The binder covers a surface of the iron-sulfur cluster assembly accessory protein from a Gammaproteobacteria bacterium where a helix lies beside several strands. Together they form a largely hydrophobic patch, bordered by an acidic stretch where one strand runs into a loop.

Target sequence: MLTITADAAAFIRQSAEQGNAQGLSLRVAAQRKESGEIEYAIGFDEATDDDIEFKTADVKVIVSPVYADLLQNCVMDYAEITPGERRIIFMNPNDPAYVPPTNVSGDVPQK

Starting binder, a 118-residue nanobody: EVQLVESGGGLVQAGGSLRLSCAASGSISSISARRWYRQAPGKQRELVASISFDGSIKYVDSVKGRFTISRDNAENTLYLQMNSLKPEDTAVYYCWDSPMNLPLKTYWGQGTQVTVSS

The predicted pose of the binder on its target:
């Protein structure tokens, strides 16, 4: 199951208000690339009959059953990765690009 | 960055037809949720028709059977075919786009005027 942090939820709600999308759900898409890494995309959309629908951090989320397994145990956050710039990130154990927090080799905490 | 430009509006007699286009410029995903809205003078902007990311289509009841929304992903263009037009369809028509991207931005076109005379 994909979860969303409070910071990501606040950003999503603000984006929905600014984009006239308050009545829509957040579509989260994922695709495994040839490298084995996962490519993510998000947008506002209406749910269709085949979508998996759920609510997390008071955000309505839709995902396709085709790629839902790629998002299992994934956490979506909104964090400052580059100084002065916050962005949506995916902390996803299914993604070979992800370095989990228990790996303490870095000099900056990771989420 | 995405810019949306509507065209195809104009003056038409009741019962006539118009085809609106909304061309998207910039490097955008070929898959997005897209909508047509309209705003009559002194009224709030209202949804007319939508296409979800997977291609599912919805219409407001007042236009069902008369309007057809479609898209051409190769040309990044959204269409609204409007048949059997009525004076109450008079409005500025806007396209709206929510591309699948990580900035989570949405975009509006500038609008195109549709006027239906009785």
């Amino acid at each position: 199951m994909l979860t969303i942090t409070a910071d990501a939820a606040a950003f999503i709600r603000q984006s929905a208000e600014q984009g006239n999308a308050q009545g829509l759900s957040l579509r989260v898409a994922a695709q495994r690339k040839e490298s084995g890494e996962i490519e993510y995309a998000i947008g506002f959309d209406e749910a269709t009959d085949d979508d998996i629908e759920f609510k997390t951090a008071d955000v309505k989320v839709i995902v396709s059953p085709v790629y839902a397994d790629l998002l299992q145990n994934c956490v979506m956050d909104y964090a400052e990765i580059t100084p002065g710039e916050r962005r949506i990130i995916f902390m996803n154990p299914n993604d070979p690009a992800y370095v989990p927090p228990t790996n303490v080799s870095g000099d900056v905490p990771q989420k | 960055e995405v810019q949306l430009v509507e065209s195809g509006g104009g003056l038409v007699q009741a019962g006539g037809s118009l085809r609106l286009s909304c061309a998207a410029s910039g490097s955008i995903s070929s898959i997005s949720a897209r909508r047509w809205y309209r705003q009559a003078p002194g009224k709030q902007r209202e949804l007319v028709a939508s296409i979800s990311f997977d291609g599912s289509i919805k219409y407001v009841d007042s236009v069902k059977g008369r309007f057809t929304i479609s898209r051409d992903n190769a040309e990044n263009t959204l269409y609204l075919q409007m048949n059997s037009l009525k004076p109450e369809d008079t409005a500025v028509y806007y396209c709206w786009d929510s591309p699948m991207n990580l900035p989570l931005k949405t975009y509006w076109g500038q609008g195109t005027q549709v006027t239906v005379s009785s």

Residues are numbered sequentially along each chain, not by an antibody scheme. All structures and changes in binding described here come from computation, not measurement.

In the starting model, the binder's CDR3 lies along target Ala41 to Phe44 and reaches Phe11, Ile12 and Ser15 on the target helix. CDR1 and CDR2 meet the acidic stretch at target Asp45 and Glu46. Each mutant is made from and compared with the working design, the best sequence up to that point.

## R35L

Predicted binding strength for the R35L mutant is lower than for the starting design. In CDR1, Arg35 packs against target Leu24 and forms a salt bridge with target Glu46. Leucine has no charge to offer and only grazes Leu24. The binder's Lys58 also loses its bridge to Glu46, and new contacts elsewhere apparently do not make up for the lost charge pairing. Arg35 stays.

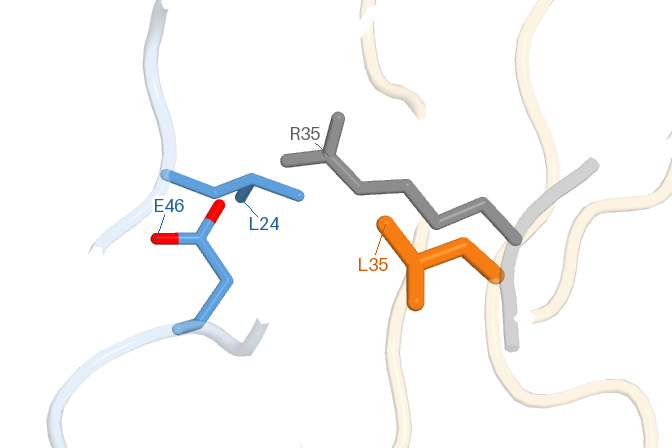
R35L is shown with target Leu24 and Glu46, the old side chain in gray, the new one in orange and target residues in blue. Dashes in these pictures mark polar contacts in a single prediction; the text goes by what most predictions agree on, which may be fewer bonds.

## S52A+L102P+L104F

The binder is changed by S52A+L102P+L104F, and severe impairment of binding is predicted. Beforehand, Ser52 in CDR2 hydrogen-bonds to target Asp45, while in CDR3 Leu102 rests on target Ile42 and Phe90 and Leu104 sits between the target's helix and strands. The mutant cannot be placed reliably on the target, so contacts cannot show which mutation is responsible. None is kept.

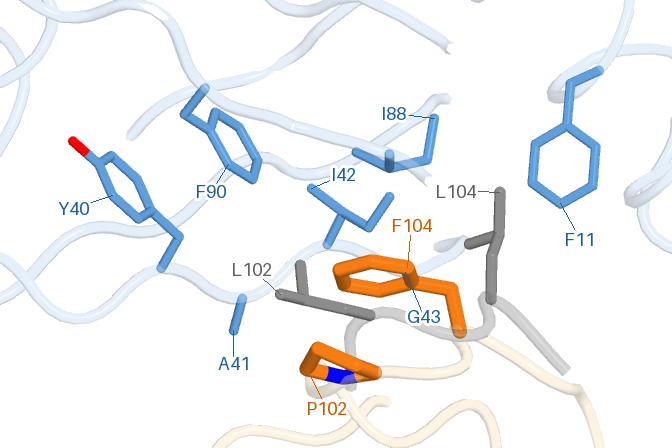
L104F and L102P are shown with target residues including Phe11, Ile42 and Phe90.

## T106V

In the model, T106V looks like a better binder than the working design. Thr106 in CDR3 lies against target Gly19 and Phe44 and hydrogen-bonds to the Gly19 backbone. Valine, similar in shape, gives up that bond but keeps the packing, and a methyl group may suit the neighbouring aromatic ring better than a hydroxyl does. The binder also gains a hydrogen bond from its Leu104 backbone to target Ser15, and a contact from its Trp108 to target Gly19. T106V is carried forward.

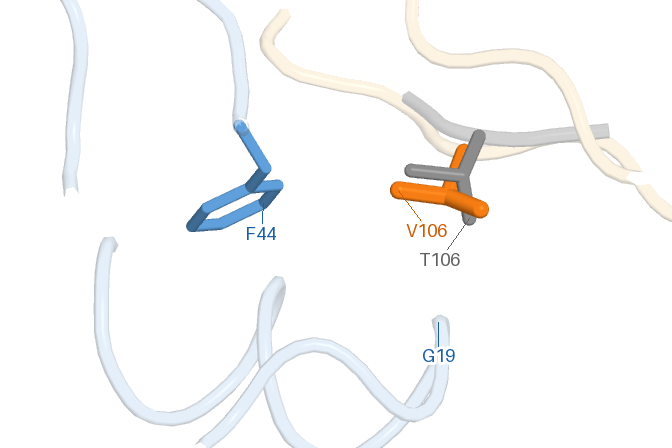
T106V is shown with target Gly19 and Phe44.

## R35F+F53L+L104V

Computed binding for R35F+F53L+L104V is far weaker than for the working design. The mutations remove the charge that pairs with target Glu46, replace the CDR2 ring resting on target Arg27, and shorten the side chain that reaches target Phe11, Ile12 and Leu26. Any of these could matter, but there is no dependable model of the complex to distinguish them. The mutant is discarded.

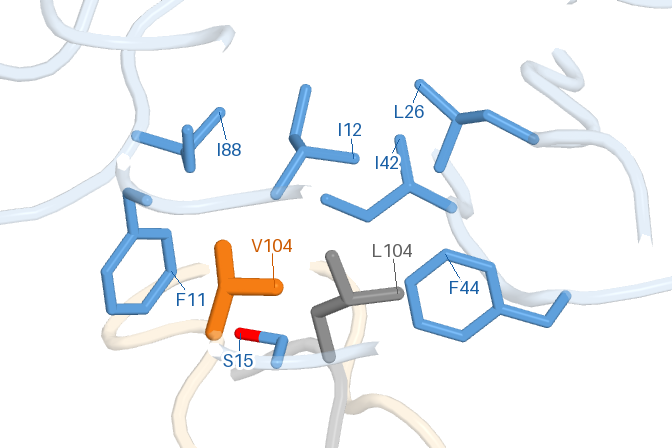
L104V is shown with target residues including Phe11, Ile12, Leu26 and Phe44.

## A33P+P103A+L104I

Introducing A33P+P103A+L104I has essentially no net effect on predicted binding. Binder Pro33 touches target Asp45 as alanine did, and position 103 remains at the fringe of target Phe11. Ile104 keeps target Phe11, Ile42 and Phe44 and adds Ile88, while giving up others including Ile12 and Leu26. An aliphatic side chain of leucine's size thus seems acceptable in this pocket, at least in this combination. The working design is unchanged.

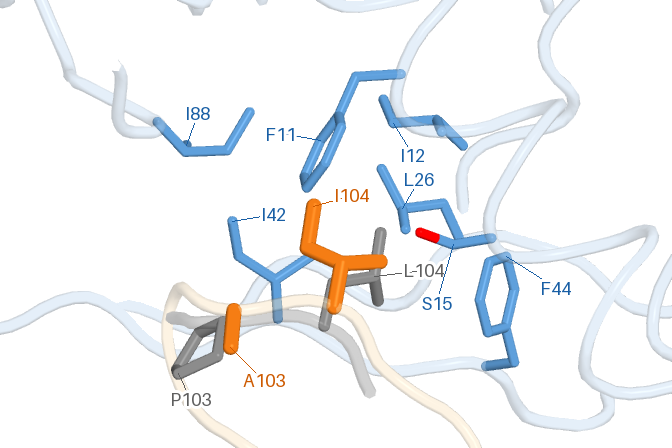
L104I and P103A are shown with target residues including Phe11, Ile42, Phe44 and Ile88.

## S52M+K58R

The S52M+K58R mutant is predicted to be a much worse binder than the working design. In CDR2, Met52 replaces serine's hydrogen bond to target Asp45 with packing against Asp45 and Glu46, putting a long nonpolar chain beside acidic groups. Arg58 preserves lysine's salt bridge to target Glu46 and adds a hydrogen bond to the target Ala47 backbone. In CDR3, Leu104 loses its bond to target Ser15. This pair alone does not separate the two effects, and neither mutation is kept.

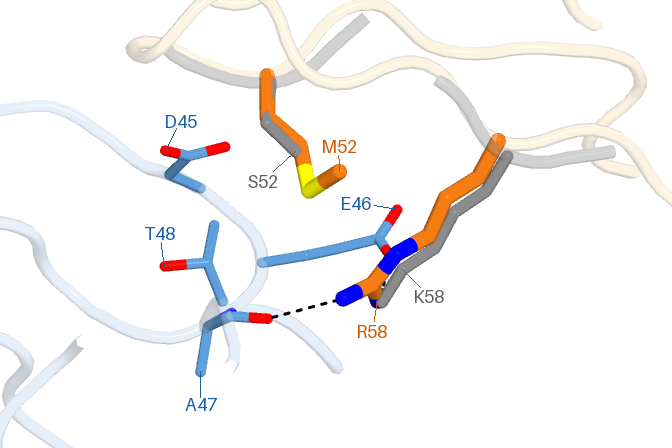
S52M and K58R are shown with target Asp45, Glu46, Ala47 and Thr48.

## A33H+K105L

Modelled binding strength for A33H+K105L falls far below that of the working design. Binder Ala33 sits against target Asp45, whereas histidine contacts target Leu24 and hydrogen-bonds to the target Phe44 backbone. Binder position 105 only brushes target Ser15 as either lysine or leucine. These contacts do not explain so large a loss. Both mutations are dropped.

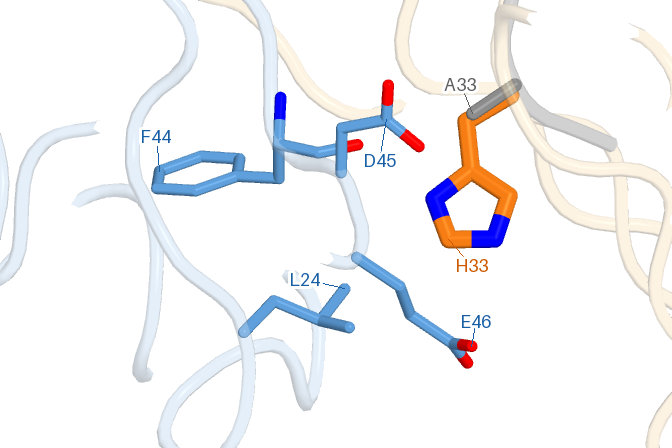
A33H is shown with target Leu24, Phe44, Asp45 and Glu46.

## L102F

The binder is changed by L102F, and the predicted result is impaired binding. In the working design, Leu102 contacts target Tyr40 and Phe90. Phenylalanine keeps both and extends to target Ile42 and Ile88. The wider contact does not account for the decline, although a rigid ring may fit less comfortably against these strands. Leucine is retained.

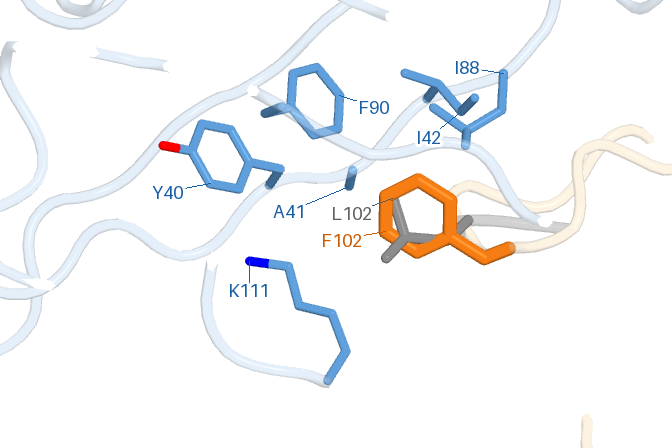
L102F is shown with target residues including Tyr40, Ile42, Ile88 and Phe90.

## N101P+L104F

By prediction, N101P+L104F is a far poorer binder than the working design. Binder Asn101 makes a backbone-to-backbone hydrogen bond with target Ile42. Proline restricts the backbone and lacks an amide hydrogen, so it could disturb this pairing, while phenylalanine could crowd the pocket that binder Leu104 fills. No reliable complex emerges to check either idea, and the mutant is set aside.

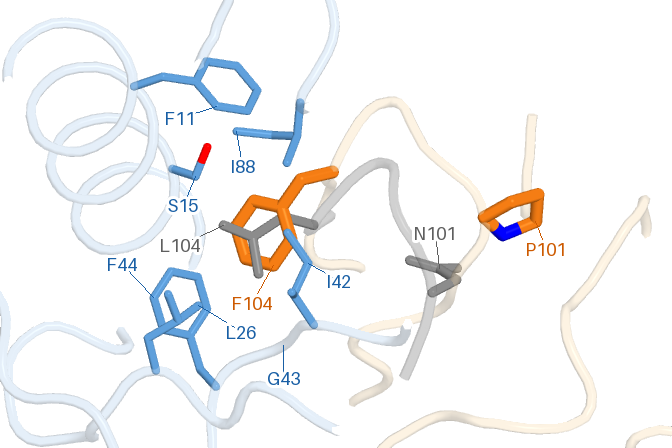
L104F and N101P are shown with target residues including Phe11, Leu26, Ile42 and Phe44.

## N101F+L104W

Binding of N101F+L104W is expected to be much weaker than that of the working design. Both mutations put large rings into CDR3, one where it pairs with target Ile42 and the other where leucine fits between helix and strands. Crowding is plausible, but the bound arrangement is uncertain and neither mutation is isolated. Neither is adopted.

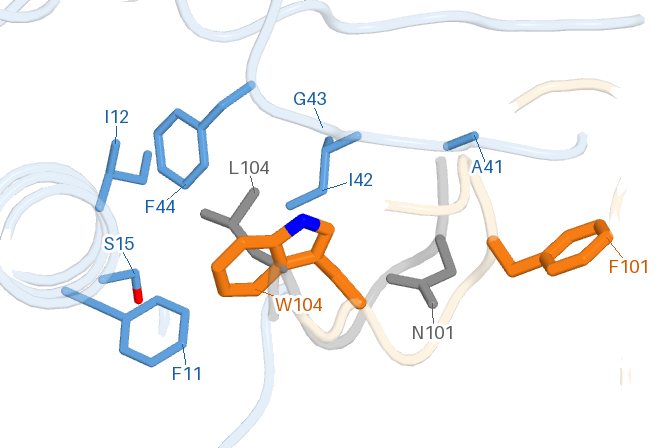
L104W and N101F are shown with target residues including Phe11, Ile12, Ile42 and Phe44.

## S98F

With S98F, a large impairment of binding follows in the prediction. Ser98 in CDR3 lies against target Phe44 and hydrogen-bonds to its backbone. Phenylalanine has no hydroxyl for that bond and is probably too bulky for such a close approach, though the mutant gives no trustworthy structure to confirm this. Ser98 stays.

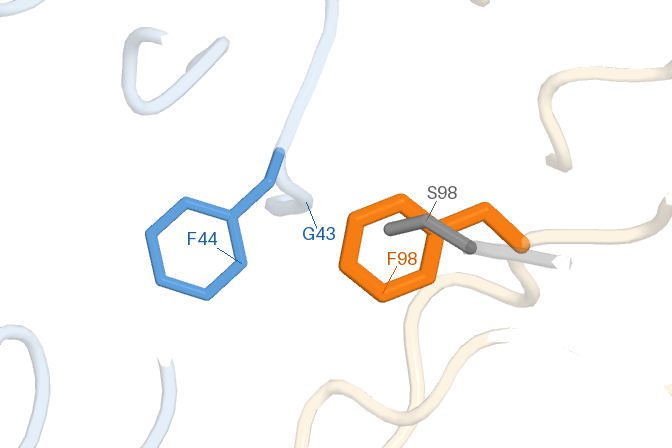
S98F is shown with target Gly43 and Phe44.

## L104Q

The L104Q mutant looks, by computation, like a much worse binder than the working design. Binder Leu104 is surrounded by target Phe11, Ile12, Leu26, Ile42 and Phe44, and with glutamine there the binder has no well-defined placement. The likely cause is the cost of burying a polar amide among nonpolar side chains. This mutation acts alone, so it points directly to the importance of position 104. It is rejected.

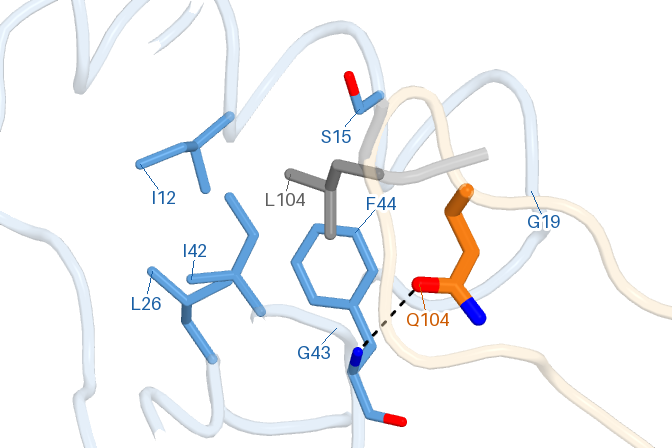
L104Q is shown with target residues including Ile12, Leu26, Ile42 and Phe44.

## S98E

Predicted binding strength for S98E is lower than for the working design. Glutamate still hydrogen-bonds to the target Phe44 backbone, but its packing moves from that residue to target Gly43. Binder Arg35 switches its salt bridge from target Glu46 to Asp45, and binder Phe53 loses its contacts with target Arg27 and Asp45. The longer, charged side chain seems to unsettle the neighbouring loops, so serine remains.

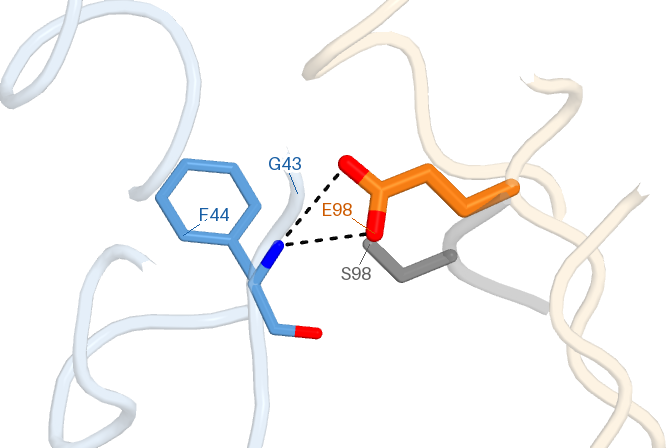
S98E is shown with target Gly43 and Phe44.

## K58R

The binder is changed by K58R alone, with no appreciable effect on predicted binding. Arginine keeps lysine's packing and salt bridge with target Glu46, and its extra hydrogen bond to the target Ala47 backbone brings no evident benefit. This suggests that methionine drives the loss in S52M+K58R. The working design keeps Lys58.

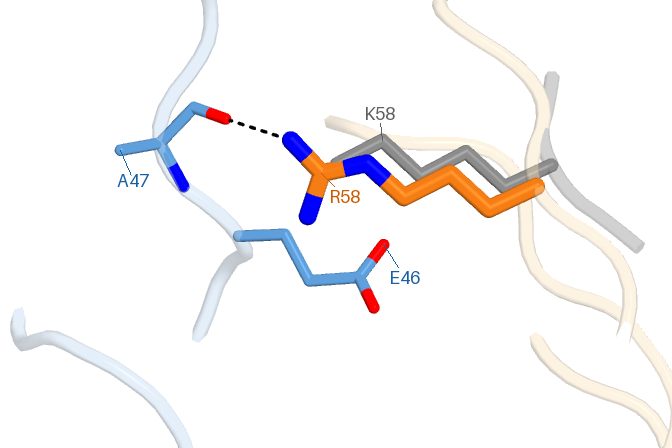
K58R is shown with target Glu46 and Ala47.

## S52G+K58R

As modelled, S52G+K58R looks like neither a better nor a worse binder than the working design. Binder Arg58 behaves as before, while Gly52 loses the hydrogen bond to target Asp45 and scarcely reaches it. That bond therefore appears dispensable, and methionine's cost more likely comes from its bulk. The mutant is not carried forward.

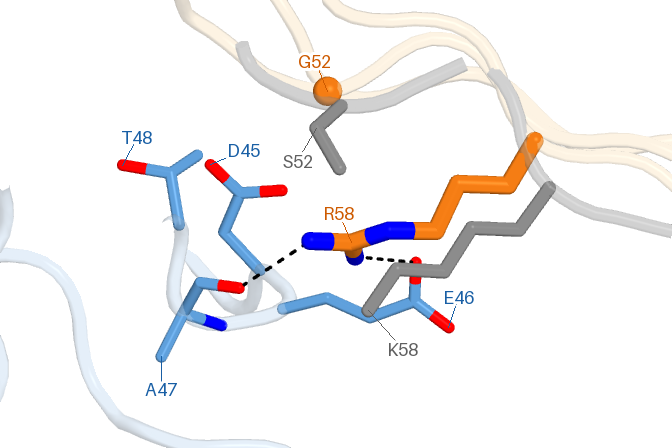
K58R and S52G are shown with target Asp45, Glu46, Ala47 and Thr48.

## D54S+M100L+N101G

Computed binding strength for D54S+M100L+N101G is higher than for the working design. In CDR2, Ser54 largely gives up aspartate's contact with target Thr48, but it removes a negative charge near the acidic stretch. In CDR3, Leu100 keeps methionine's contacts with target Arg27, Ala41 and Ile42 and exchanges Gly43 for Ala29. Binder Gly101 preserves the backbone bond to target Ile42, and its flexibility may help binder Leu102 settle onto target Ile42 and Ile88. The gain cannot be assigned to one mutation, and all three join the working design.

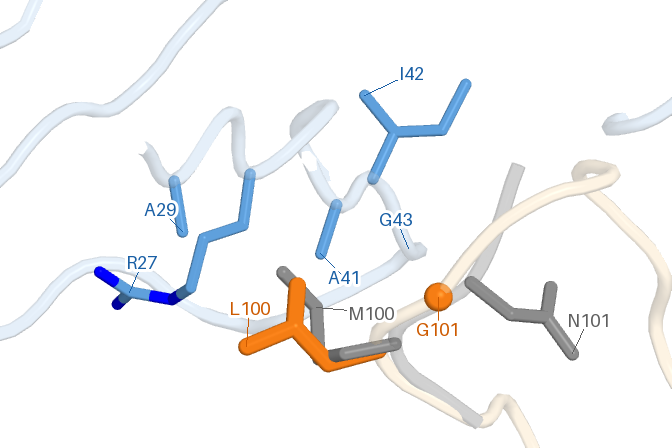
M100L and N101G are shown with target Arg27, Ala29, Ala41, Ile42 and Gly43.

## S52T+L102Q

The binder is changed by S52T+L102Q, and enhanced binding is predicted. Binder Ser52 by now hardly meets target Asp45, whereas threonine packs against it. Binder Gln102 keeps leucine's contacts with target Ile42 and Ile88, leaves Tyr40 and Phe90 for Arg87, and hydrogen-bonds to the Ile88 backbone, which a leucine side chain cannot do. Binder Phe53 gains packing on target Gly43 and Asp45, although binder Lys58 loses its salt bridge. Either mutation may supply the improvement, and both are kept.

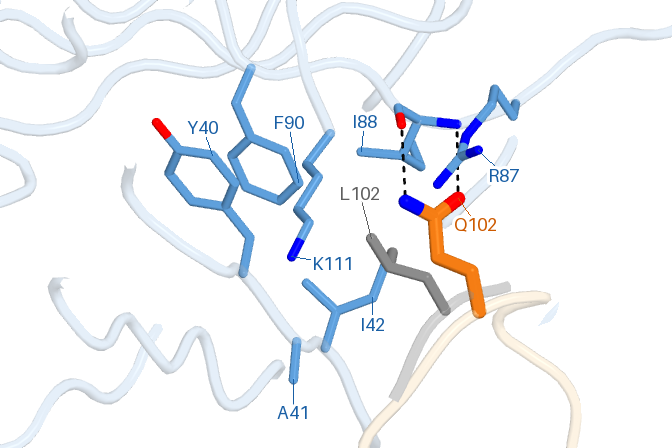
L102Q is shown with target residues including Ile42, Arg87, Ile88 and Phe90.

## I57T

The I57T mutant is expected to be a worse binder than the working design. Position 57 in CDR2 makes no consistent target contact with either side chain. Elsewhere, binder Phe53 loses packing on target Gly43 and Asp45 and binder Trp108 leaves target Asn20, while binder Thr52 gains target Thr48. The effect is presumably indirect, perhaps through the support isoleucine gives the loop. Ile57 stays.

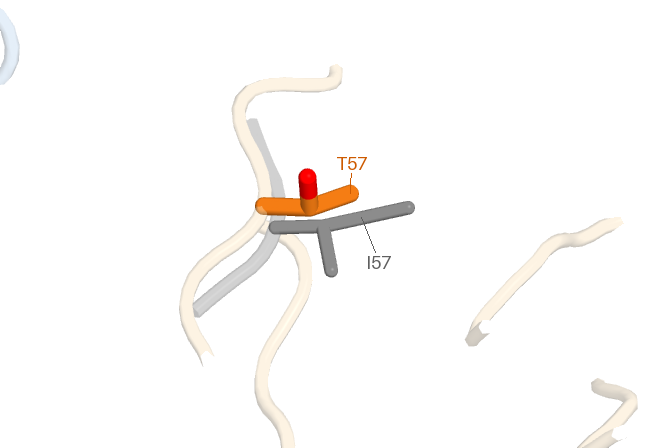
I57T is shown with no target residue near enough to be drawn.

## The resulting design

The best design combines S52T+D54S+M100L+N101G+L102Q+T106V. It is predicted to bind far better than the starting nanobody, and its interface is modelled with confidence.

Final sequence: EVQLVESGGGLVQAGGSLRLSCAASGSISSISARRWYRQAPGKQRELVASITFSGSIKYVDSVKGRFTISRDNAENTLYLQMNSLKPEDTAVYYCWDSPLGQPLKVYWGQGTQVTVSS

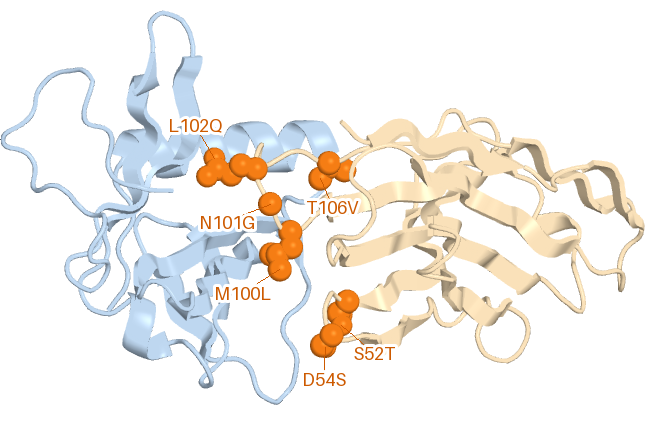
The final complex is shown with the target in pale blue, the binder in pale orange and the side chains that differ from the start as orange spheres.

The predictions favor a binder whose CDR3 anchors in the hydrophobic patch. Position 104 suits leucine, or possibly isoleucine, among target Phe11, Ile42 and Phe44. Glutamine there is strongly disfavored, as is every combination tried that carries valine or an aromatic ring at that position. Nearby, the binder does best with a small serine at 98 bonding to the target Phe44 backbone, a nonpolar valine at 106, and a backbone at 101 that pairs with target Ile42. Binder Leu100, Gly101 and Gln102, which reaches the target Ile88 backbone, are favored within the combinations that introduce them.

At the acidic stretch, the predictions favor binder Arg35 paired with target Glu46, binder Phe53 lying across target Arg27 and Asp45, and a compact residue such as threonine at 52, with the binder's Ile57 left in place. They argue against losing the charge at 35, placing a long side chain at 52 or 98, or adding a ring at 102, even where the larger residue touches more of the target.